Variants of a minibinder against a HEAT repeat protein

The target is a HEAT repeat domain-containing protein from Gammaproteobacteria.

Target sequence: MNRNEALSFLRNHQPMPDDCDLTQELIDKYDEVRKFFIANPDKEVISLFLTSYGNGDGWGVYQLVEDVFYKCHFDDVVLEIKKILENPSIADSVRYWVTQVSAAFSDSKLKKGLEISLNSENEDIRDAAQLSLDMMDN

Starting minibinder sequence: MSKLEKAALKLADRVIERFAKLENVGELLGKYVRLYNYYFRKLRAFLPEETAKKYVEKIIEKTADEELKKKGREVYEKQLAQ

Structure prediction before any mutation:
Amino acid sequence: MNRNEALSFLRNHQPMPDDCDLTQELIDKYDEVRKFFIANPDKEVISLFLTSYGNGDGWGVYQLVEDVFYKCHFDDVVLEIKKILENPSIADSVRYWVTQVSAAFSDSKLKKGLEISLNSENEDIRDAAQLSLDMMDN
Amino acid sequence: MSKLEKAALKLADRVIERFAKLENVGELLGKYVRLYNYYFRKLRAFLPEETAKKYVEKIIEKTADEELKKKGREVYEKQLAQ
Repeated sequence: MNRNEALSFLRNHQPMPDDCDLTQELIDKYDEVRKFFIANPDKEVISLFLTSYGNGDGWGVYQLVEDVFYKCHFDDVVLEIKKILENPSIADSVRYWVTQVSAAFSDSKLKKGLEISLNSENEDIRDAAQLSLDMMDN
Repeated sequence: MSKLEKAALKLADRVIERFAKLENVGELLGKYVRLYNYYFRKLRAFLPEETAKKYVEKIIEKTADEELKKKGREVYEKQLAQ
């Protein structure tokens, strides 16, 4: 797999299908792209991965995506999380997972976006937001 | 200590508090088992092995729901086998 193929895959899956529509082939390809960018860190993919989260847990793969972000600069990840969370129109799947990721990238700049998540009609999003807000030192 | 290590320690403390309050999860068992898998993997990624083990065991020990506690042990053992 080369960089252009990996980028093309992410751009074509914004977001990934719901878990009930996943195939083993599709989720294995997503995981291959994840591993590629862990080995080849690139700040361009931060937003692409953050907006790729489909509804569900990606058959256990979505929780592993954070390993990509751990290879990036902290402030670059915070900036992209902030932009996404401050958009009130993002899909619930994206909001849920980006809110979960924000717990690993605690920064006061995320407070406004996390307040939007805290007011979601989705209980799982509200729970994730409360955890992330509780982890902030102020 | 790195920002990521600090975040992992705070996550561990918050997960301990939250799971200690989860009594009789019932139909939500599957949800919380997936959260165990998520949190244990995150702790193992950011903390030294012995520190991660310490906090994983504390999360399981402090979990209020007994069925969920049993599943937590299974999740951790499965992760170590991978």

All structures and binding outcomes here are computational predictions, and none comes from experimental measurement.

1. The first design is L4M/K31N. Binder L4, on helix 1, rests against target Y70, and binder K31, on helix 2, forms salt bridges with target D124 and D127. Benchmarked against the starting parent sequence, the variant ranks lower for predicted binding. It cannot be placed reliably on the target, so its contacts are unknown. A neutral asparagine presumably gives up both salt bridges, but the methionine may share the blame. Neither edit is kept.

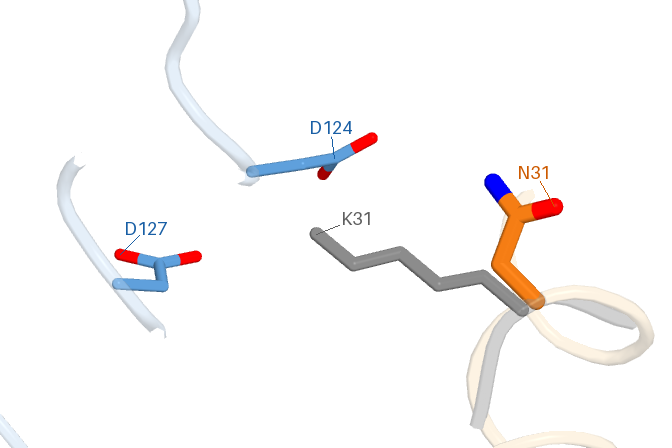
K31N, overlaid on the parent's pose, with the old side chain in gray, the new one in orange and target D124 and D127 in blue. Here and below, any dashes link polar atoms that lie close in one sampled model; the discussion ignores those that don't recur across predictions.

2. R14L/Y38I edits both helices. Binder R14 lies against target L131 and D134, while binder Y38 touches target Q63, E66, W97 and Q100 and hydrogen bonds to E66. The variant shows much better predicted binding and becomes the parent sequence. L14 adds target M135 to the old contacts, and I38 sits on just W97 and Q100. Binder R18 gains packing on target L131 and a salt bridge to D134, and binder K10 gains a hydrogen bond to the target D137 backbone. Compact hydrophobic side chains probably fit these partly nonpolar patches better, though neither edit can be credited alone.

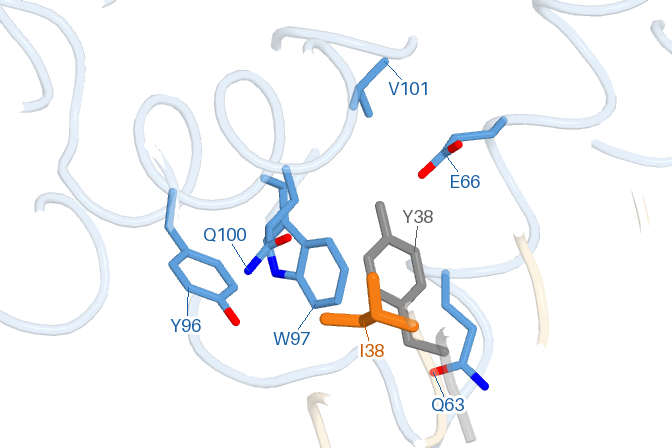
Y38I among target Q63, E66, Y96, W97, Q100 and V101.

3. L11Q replaces a helix 1 leucine that contacts target L131 and M135. The predicted outcome for engagement of the target is a large loss, and L11 stays. Q11 holds only M135. Binder I38 also loses target Q100, while binder R34 settles against target D57. A polar amide is likely a poor partner for two hydrophobic side chains, which offer little to replace its hydrogen bonds with water.

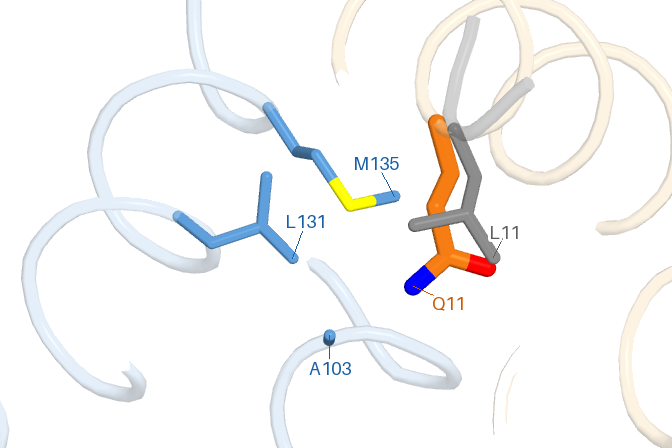
L11Q beside target A103, L131 and M135.

4. K10W/R34F exchanges two basic residues for aromatic ones. Binder K10 lies along target M135 and hydrogen bonds to the backbone of M135 and D137, while binder R34 only grazes target D57 and Y96. The variant is expected to bind far more weakly than the parent sequence and is dropped. No dependable pose emerges. The bulky rings may fit badly, or losing two positive charges may be costly against this acidic target, but the two edits cannot be separated.

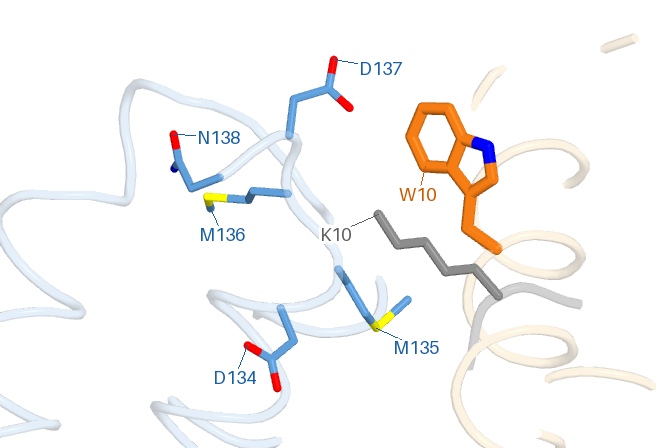
K10W near the target stretch from D134 to N138.

5. L11P changes the binder leucine that sits on target L131 and M135. The computed binding affinity declines sharply, and the parent sequence stands. The modelled complex is too uncertain to supply contacts. Proline lacks the backbone amide hydrogen that helical hydrogen bonding needs, so it probably distorts helix 1 as well as removing the leucine's hydrophobic surface.

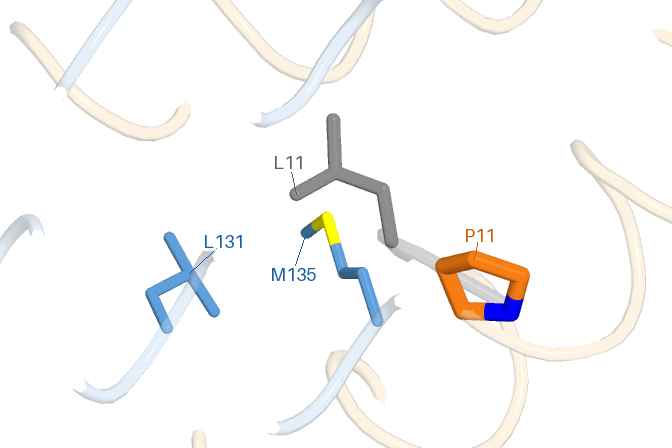
L11P with target L131 and M135.

6. K10A edits the helix 1 lysine that covers target M135 and bonds to the backbone of M135 and D137. Compared with the parent sequence, the variant ranks lower for predicted binding, so K10 remains. A10 makes only glancing contact with M135. A methyl group seems too short to pack on the methionine from here. The hydrogen bonds vanish too, and this design alone cannot tell which loss matters.

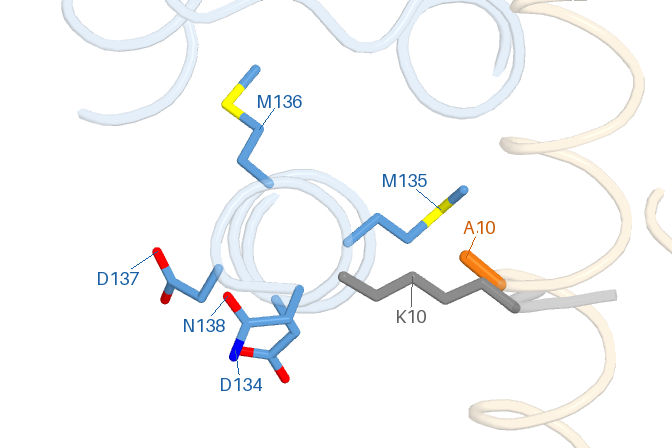
K10A facing target D134, M135, M136, D137 and N138.

7. K31I/R34F makes two edits on helix 2. Binder K31 touches target D124 and pairs with the charges of D124 and D127, while binder R34 brushes target D57 and Y96. The variant shows much poorer predicted binding and is set aside. Its position on the target is unresolved. Isoleucine cannot form the lysine's salt bridges, a plausible cost. However, R34F also appears in design 4 and could contribute to both losses.

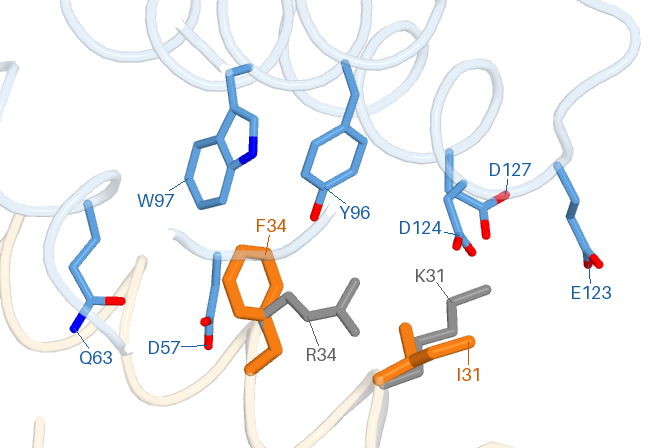
K31I/R34F, overlaid on the parent's pose, with target residues including D57, Y96, D124 and D127.

8. Y39L replaces the helix 2 tyrosine that leans on target L131. The modelled outcome for target engagement is a large loss, and Y39 is retained. L39 makes no lasting contact with the target. Binder I38 no longer reaches target Q100, and binder K10 and K42 lose their hydrogen bonds to the target backbone at D137 and Q100, respectively. The tyrosine's longer reach may help seat both helices.

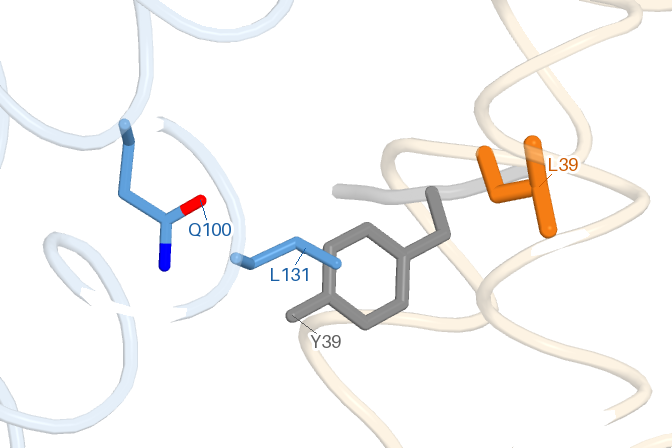
Y39L with target Q100 and L131.

9. I38F puts an aromatic ring where binder isoleucine meets target W97 and Q100. Binding is predicted to be much weaker than for the parent sequence, which stays in place. F38 touches target Q63, E66 and Q100 but leaves W97, and binder K42 loses its bond to the Q100 backbone. Like the original tyrosine, the ring extends toward polar Q63 and E66, suggesting that this site better accommodates a smaller aliphatic group.

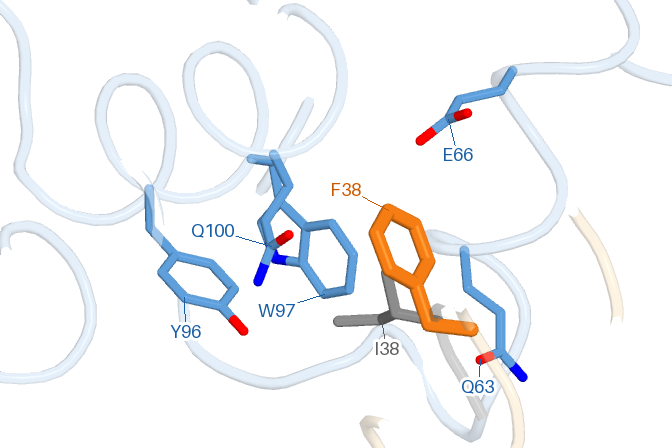
I38F surrounded by target Q63, E66, Y96, W97 and Q100.

10. L14W edits the helix 1 leucine that spans target L131, D134 and M135. Predicted affinity declines steeply, so the edit is discarded. W14 keeps L131 and D134, even hydrogen bonding to the latter, but misses M135, and binder R18 comes away from target L131. The large indole likely disturbs the local packing by more than one hydrogen bond can repay.

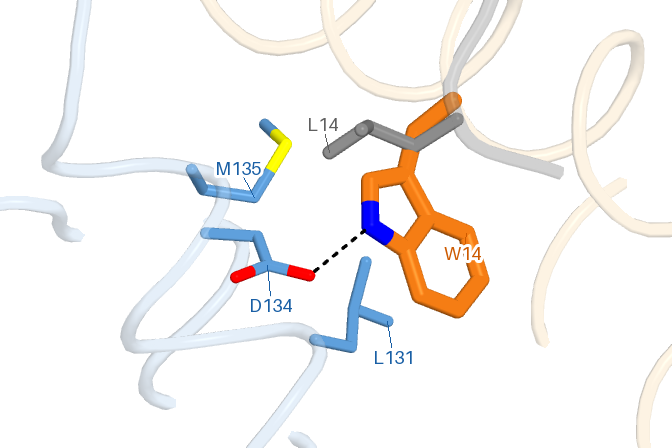
L14W against target L131, D134 and M135.

11. N37D changes a helix 2 asparagine that only skims target Q63. Benchmarked against the parent sequence, the variant ranks about equally for predicted binding and is not carried forward. D37 forms a hydrogen bond to Q63. The position appears peripheral, and a bond there may be worth little more than the bonds to water that it replaces.

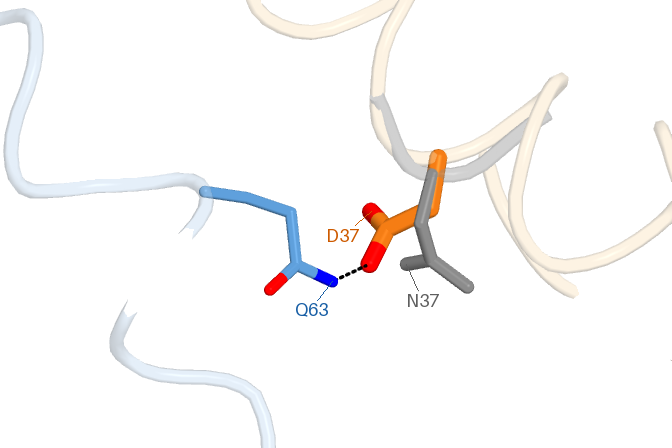
N37D next to target Q63.

12. I38S places serine at the binder position that contacts target W97 and Q100. The variant shows far poorer computed binding, and I38 stays. S38 has only faint contact with target Q63 and E66. Binder K42 trades its bond to the target Q100 backbone for contact with A104. Serine is probably too small and polar to cover W97. Taken with tyrosine and phenylalanine, this points to a need for a medium-sized hydrophobic residue.

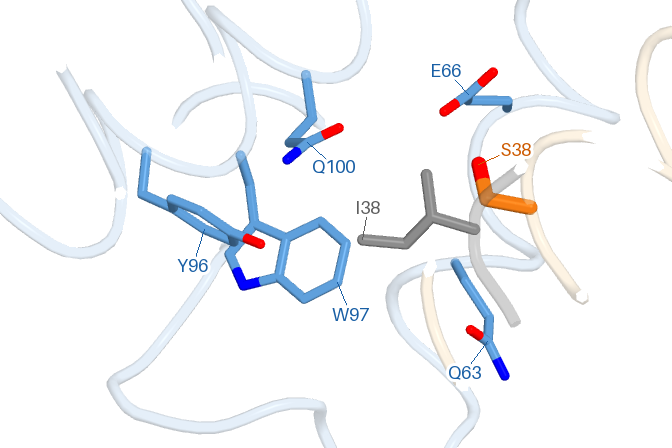
I38S with target Q63, E66, Y96, W97 and Q100.

13. R18Q/K42F alters one basic residue on each helix. Binder R18 touches target L131 and forms a salt bridge with D134. Binder K42 pairs with target E66 and hydrogen bonds to the Q100 backbone. The predicted result for engagement is a large loss, and both edits are dropped. No trustworthy binding geometry is found. Removing two salt bridges is a reasonable explanation, although each edit's share is unknown.

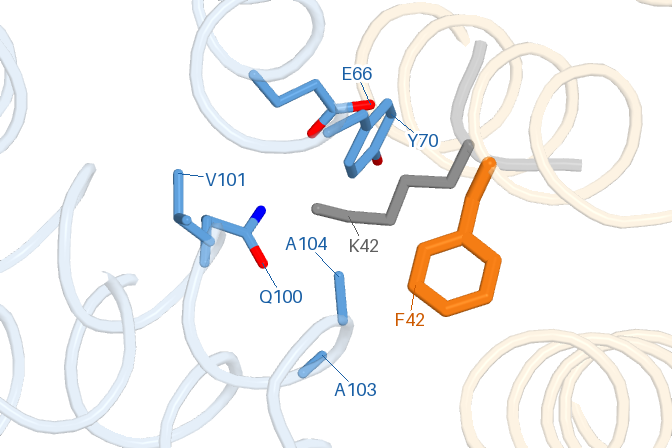
K42F among target E66, Y70, Q100, V101, A103 and A104.

14. A7N replaces a helix 1 alanine that scarcely reaches target M135. The variant is expected to bind more strongly than the parent sequence and takes its place, adding A7N to R14L/Y38I. N7 packs against target A104 and M135 and hydrogen bonds to the A104 backbone. Binder K3 also gains a salt bridge to target D75. Asparagine seems long enough to fill the space that alanine leaves, while offering a polar partner to the target backbone.

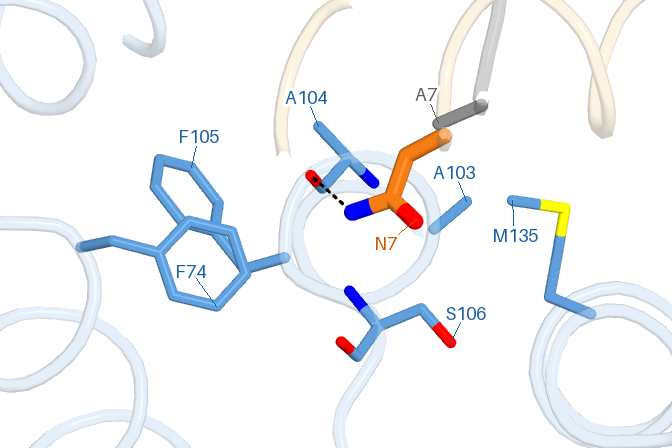
A7N near target F74, A103, A104, F105, S106 and M135.

15. K10R swaps one basic residue for another where the binder meets target M135 and the backbone of M135 and D137. Modelled affinity holds roughly steady, and the parent sequence keeps K10. R10 still lies on M135, with its backbone bonds now going to target D134 and D137. Either long, flexible side chain can apparently do much the same job.

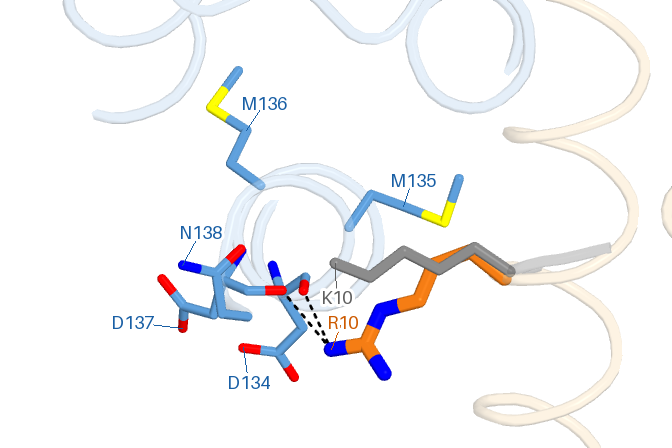
K10R alongside target residues D134 through N138.

16. L4I/R18F makes two edits on helix 1. In the current parent sequence, L4 touches target F74 and F105, while R18 contacts target L131, pairs with D134 and bonds to the Q130 backbone. Against that parent, the variant ranks lower for predicted binding and is rejected. I4 has no persistent target contact, and F18 rests on target D127. Binder K3 loses target D75 and binder N7 loses target A104, although new hydrogen bonds join binder K10 to the target D134 backbone and binder Y39 to target Q100. Either lost packing at position 4 or the missing charge at 18 could account for the decline.

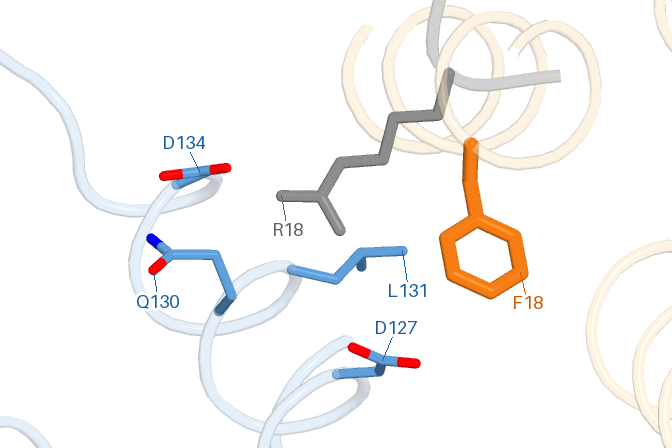
R18F with target D127, Q130, L131 and D134.

17. F46I edits a helix 2 phenylalanine that contacts target Y70 and A104. The variant shows better predicted binding, and F46I joins the parent sequence. I46 touches only Y70, while binder L4 now reaches target A104. The smaller side chain may let helix 1 settle more closely, though this modest exchange of contacts does not fully explain the gain.

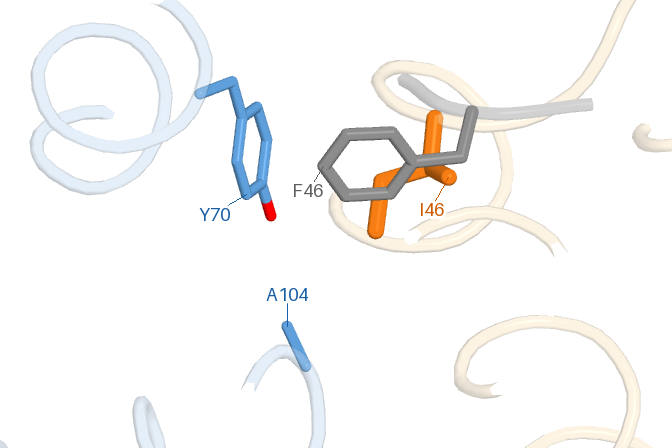
F46I beside target Y70 and A104.

18. L28K/I46L changes binder L28, which has no regular partner on the target, and binder I46, which sits on target Y70. The computed outcome for engagement is essentially no change, and neither edit is adopted. K28 forms a salt bridge with target E123, and L46 keeps Y70. Leucine may simply stand in for isoleucine while the extra charge pair adds little, but opposing effects could also cancel.

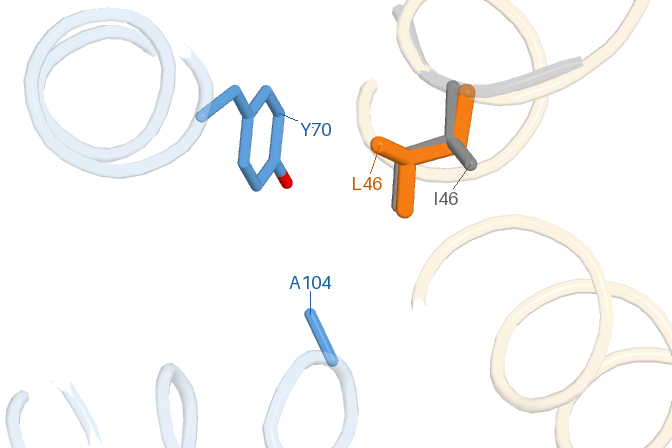
I46L with target Y70 and A104.

19. K10L puts leucine in place of the binder lysine that touches target M135 and bonds to the backbone of M135 and D137. Predicted binding is about on par with the parent sequence, which is retained. L10 packs against target M135 and N138 without those hydrogen bonds. Since lysine, arginine and leucine rank alike and alanine ranks lower, reaching M135 probably matters more here than charge or hydrogen bonding.

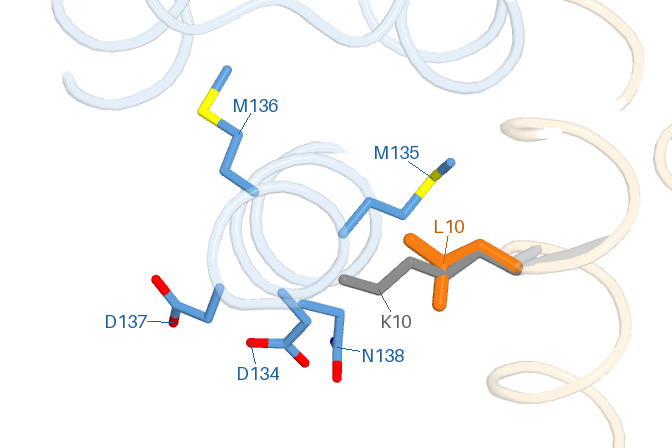
K10L near target D134, M135, M136, D137 and N138.

The best overall is design 17, which carries A7N/R14L/Y38I/F46I. It ranks far above the starting sequence for predicted binding, and its interface is modelled with confidence.

Final sequence: MSKLEKNALKLADLVIERFAKLENVGELLGKYVRLYNIYFRKLRAILPEETAKKYVEKIIEKTADEELKKKGREVYEKQLAQ

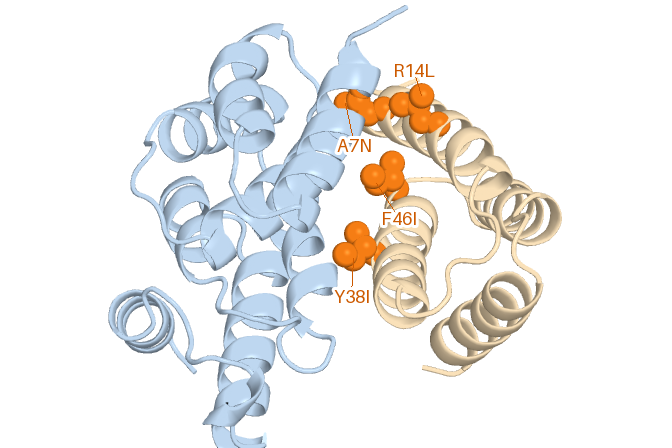
The final complex, with the target in pale blue, the binder in pale orange and the side chains changed by A7N/R14L/Y38I/F46I as orange spheres.

The predictions favor a binder that covers target L131 and M135 with well-fitted hydrophobic groups: leucines at binder positions 11 and 14, supported by Y39. Binder position 10 needs enough length to reach M135, and lysine, arginine or leucine will serve. Target W97 and Q100 are best matched by isoleucine at binder position 38. Around target Y70, F74, A104 and F105, the favored binder residues are L4, an aliphatic side chain at 46, and N7 with its backbone hydrogen bond.

Basic residues complement the target's acidic ones, with binder K3, R18, K31, R41 and K42 pairing respectively with target D75, D134, both D124 and D127, D67 and E66. The predictions favor keeping R18, K31 and K42, although these are changed only in double edits. They give no clear reward for extra polar contacts from binder positions 28 and 37. The binder changes they disfavor are glutamine or proline at 11, tryptophan at 14, aromatic rings or serine at 38, leucine at 39 and alanine at 10.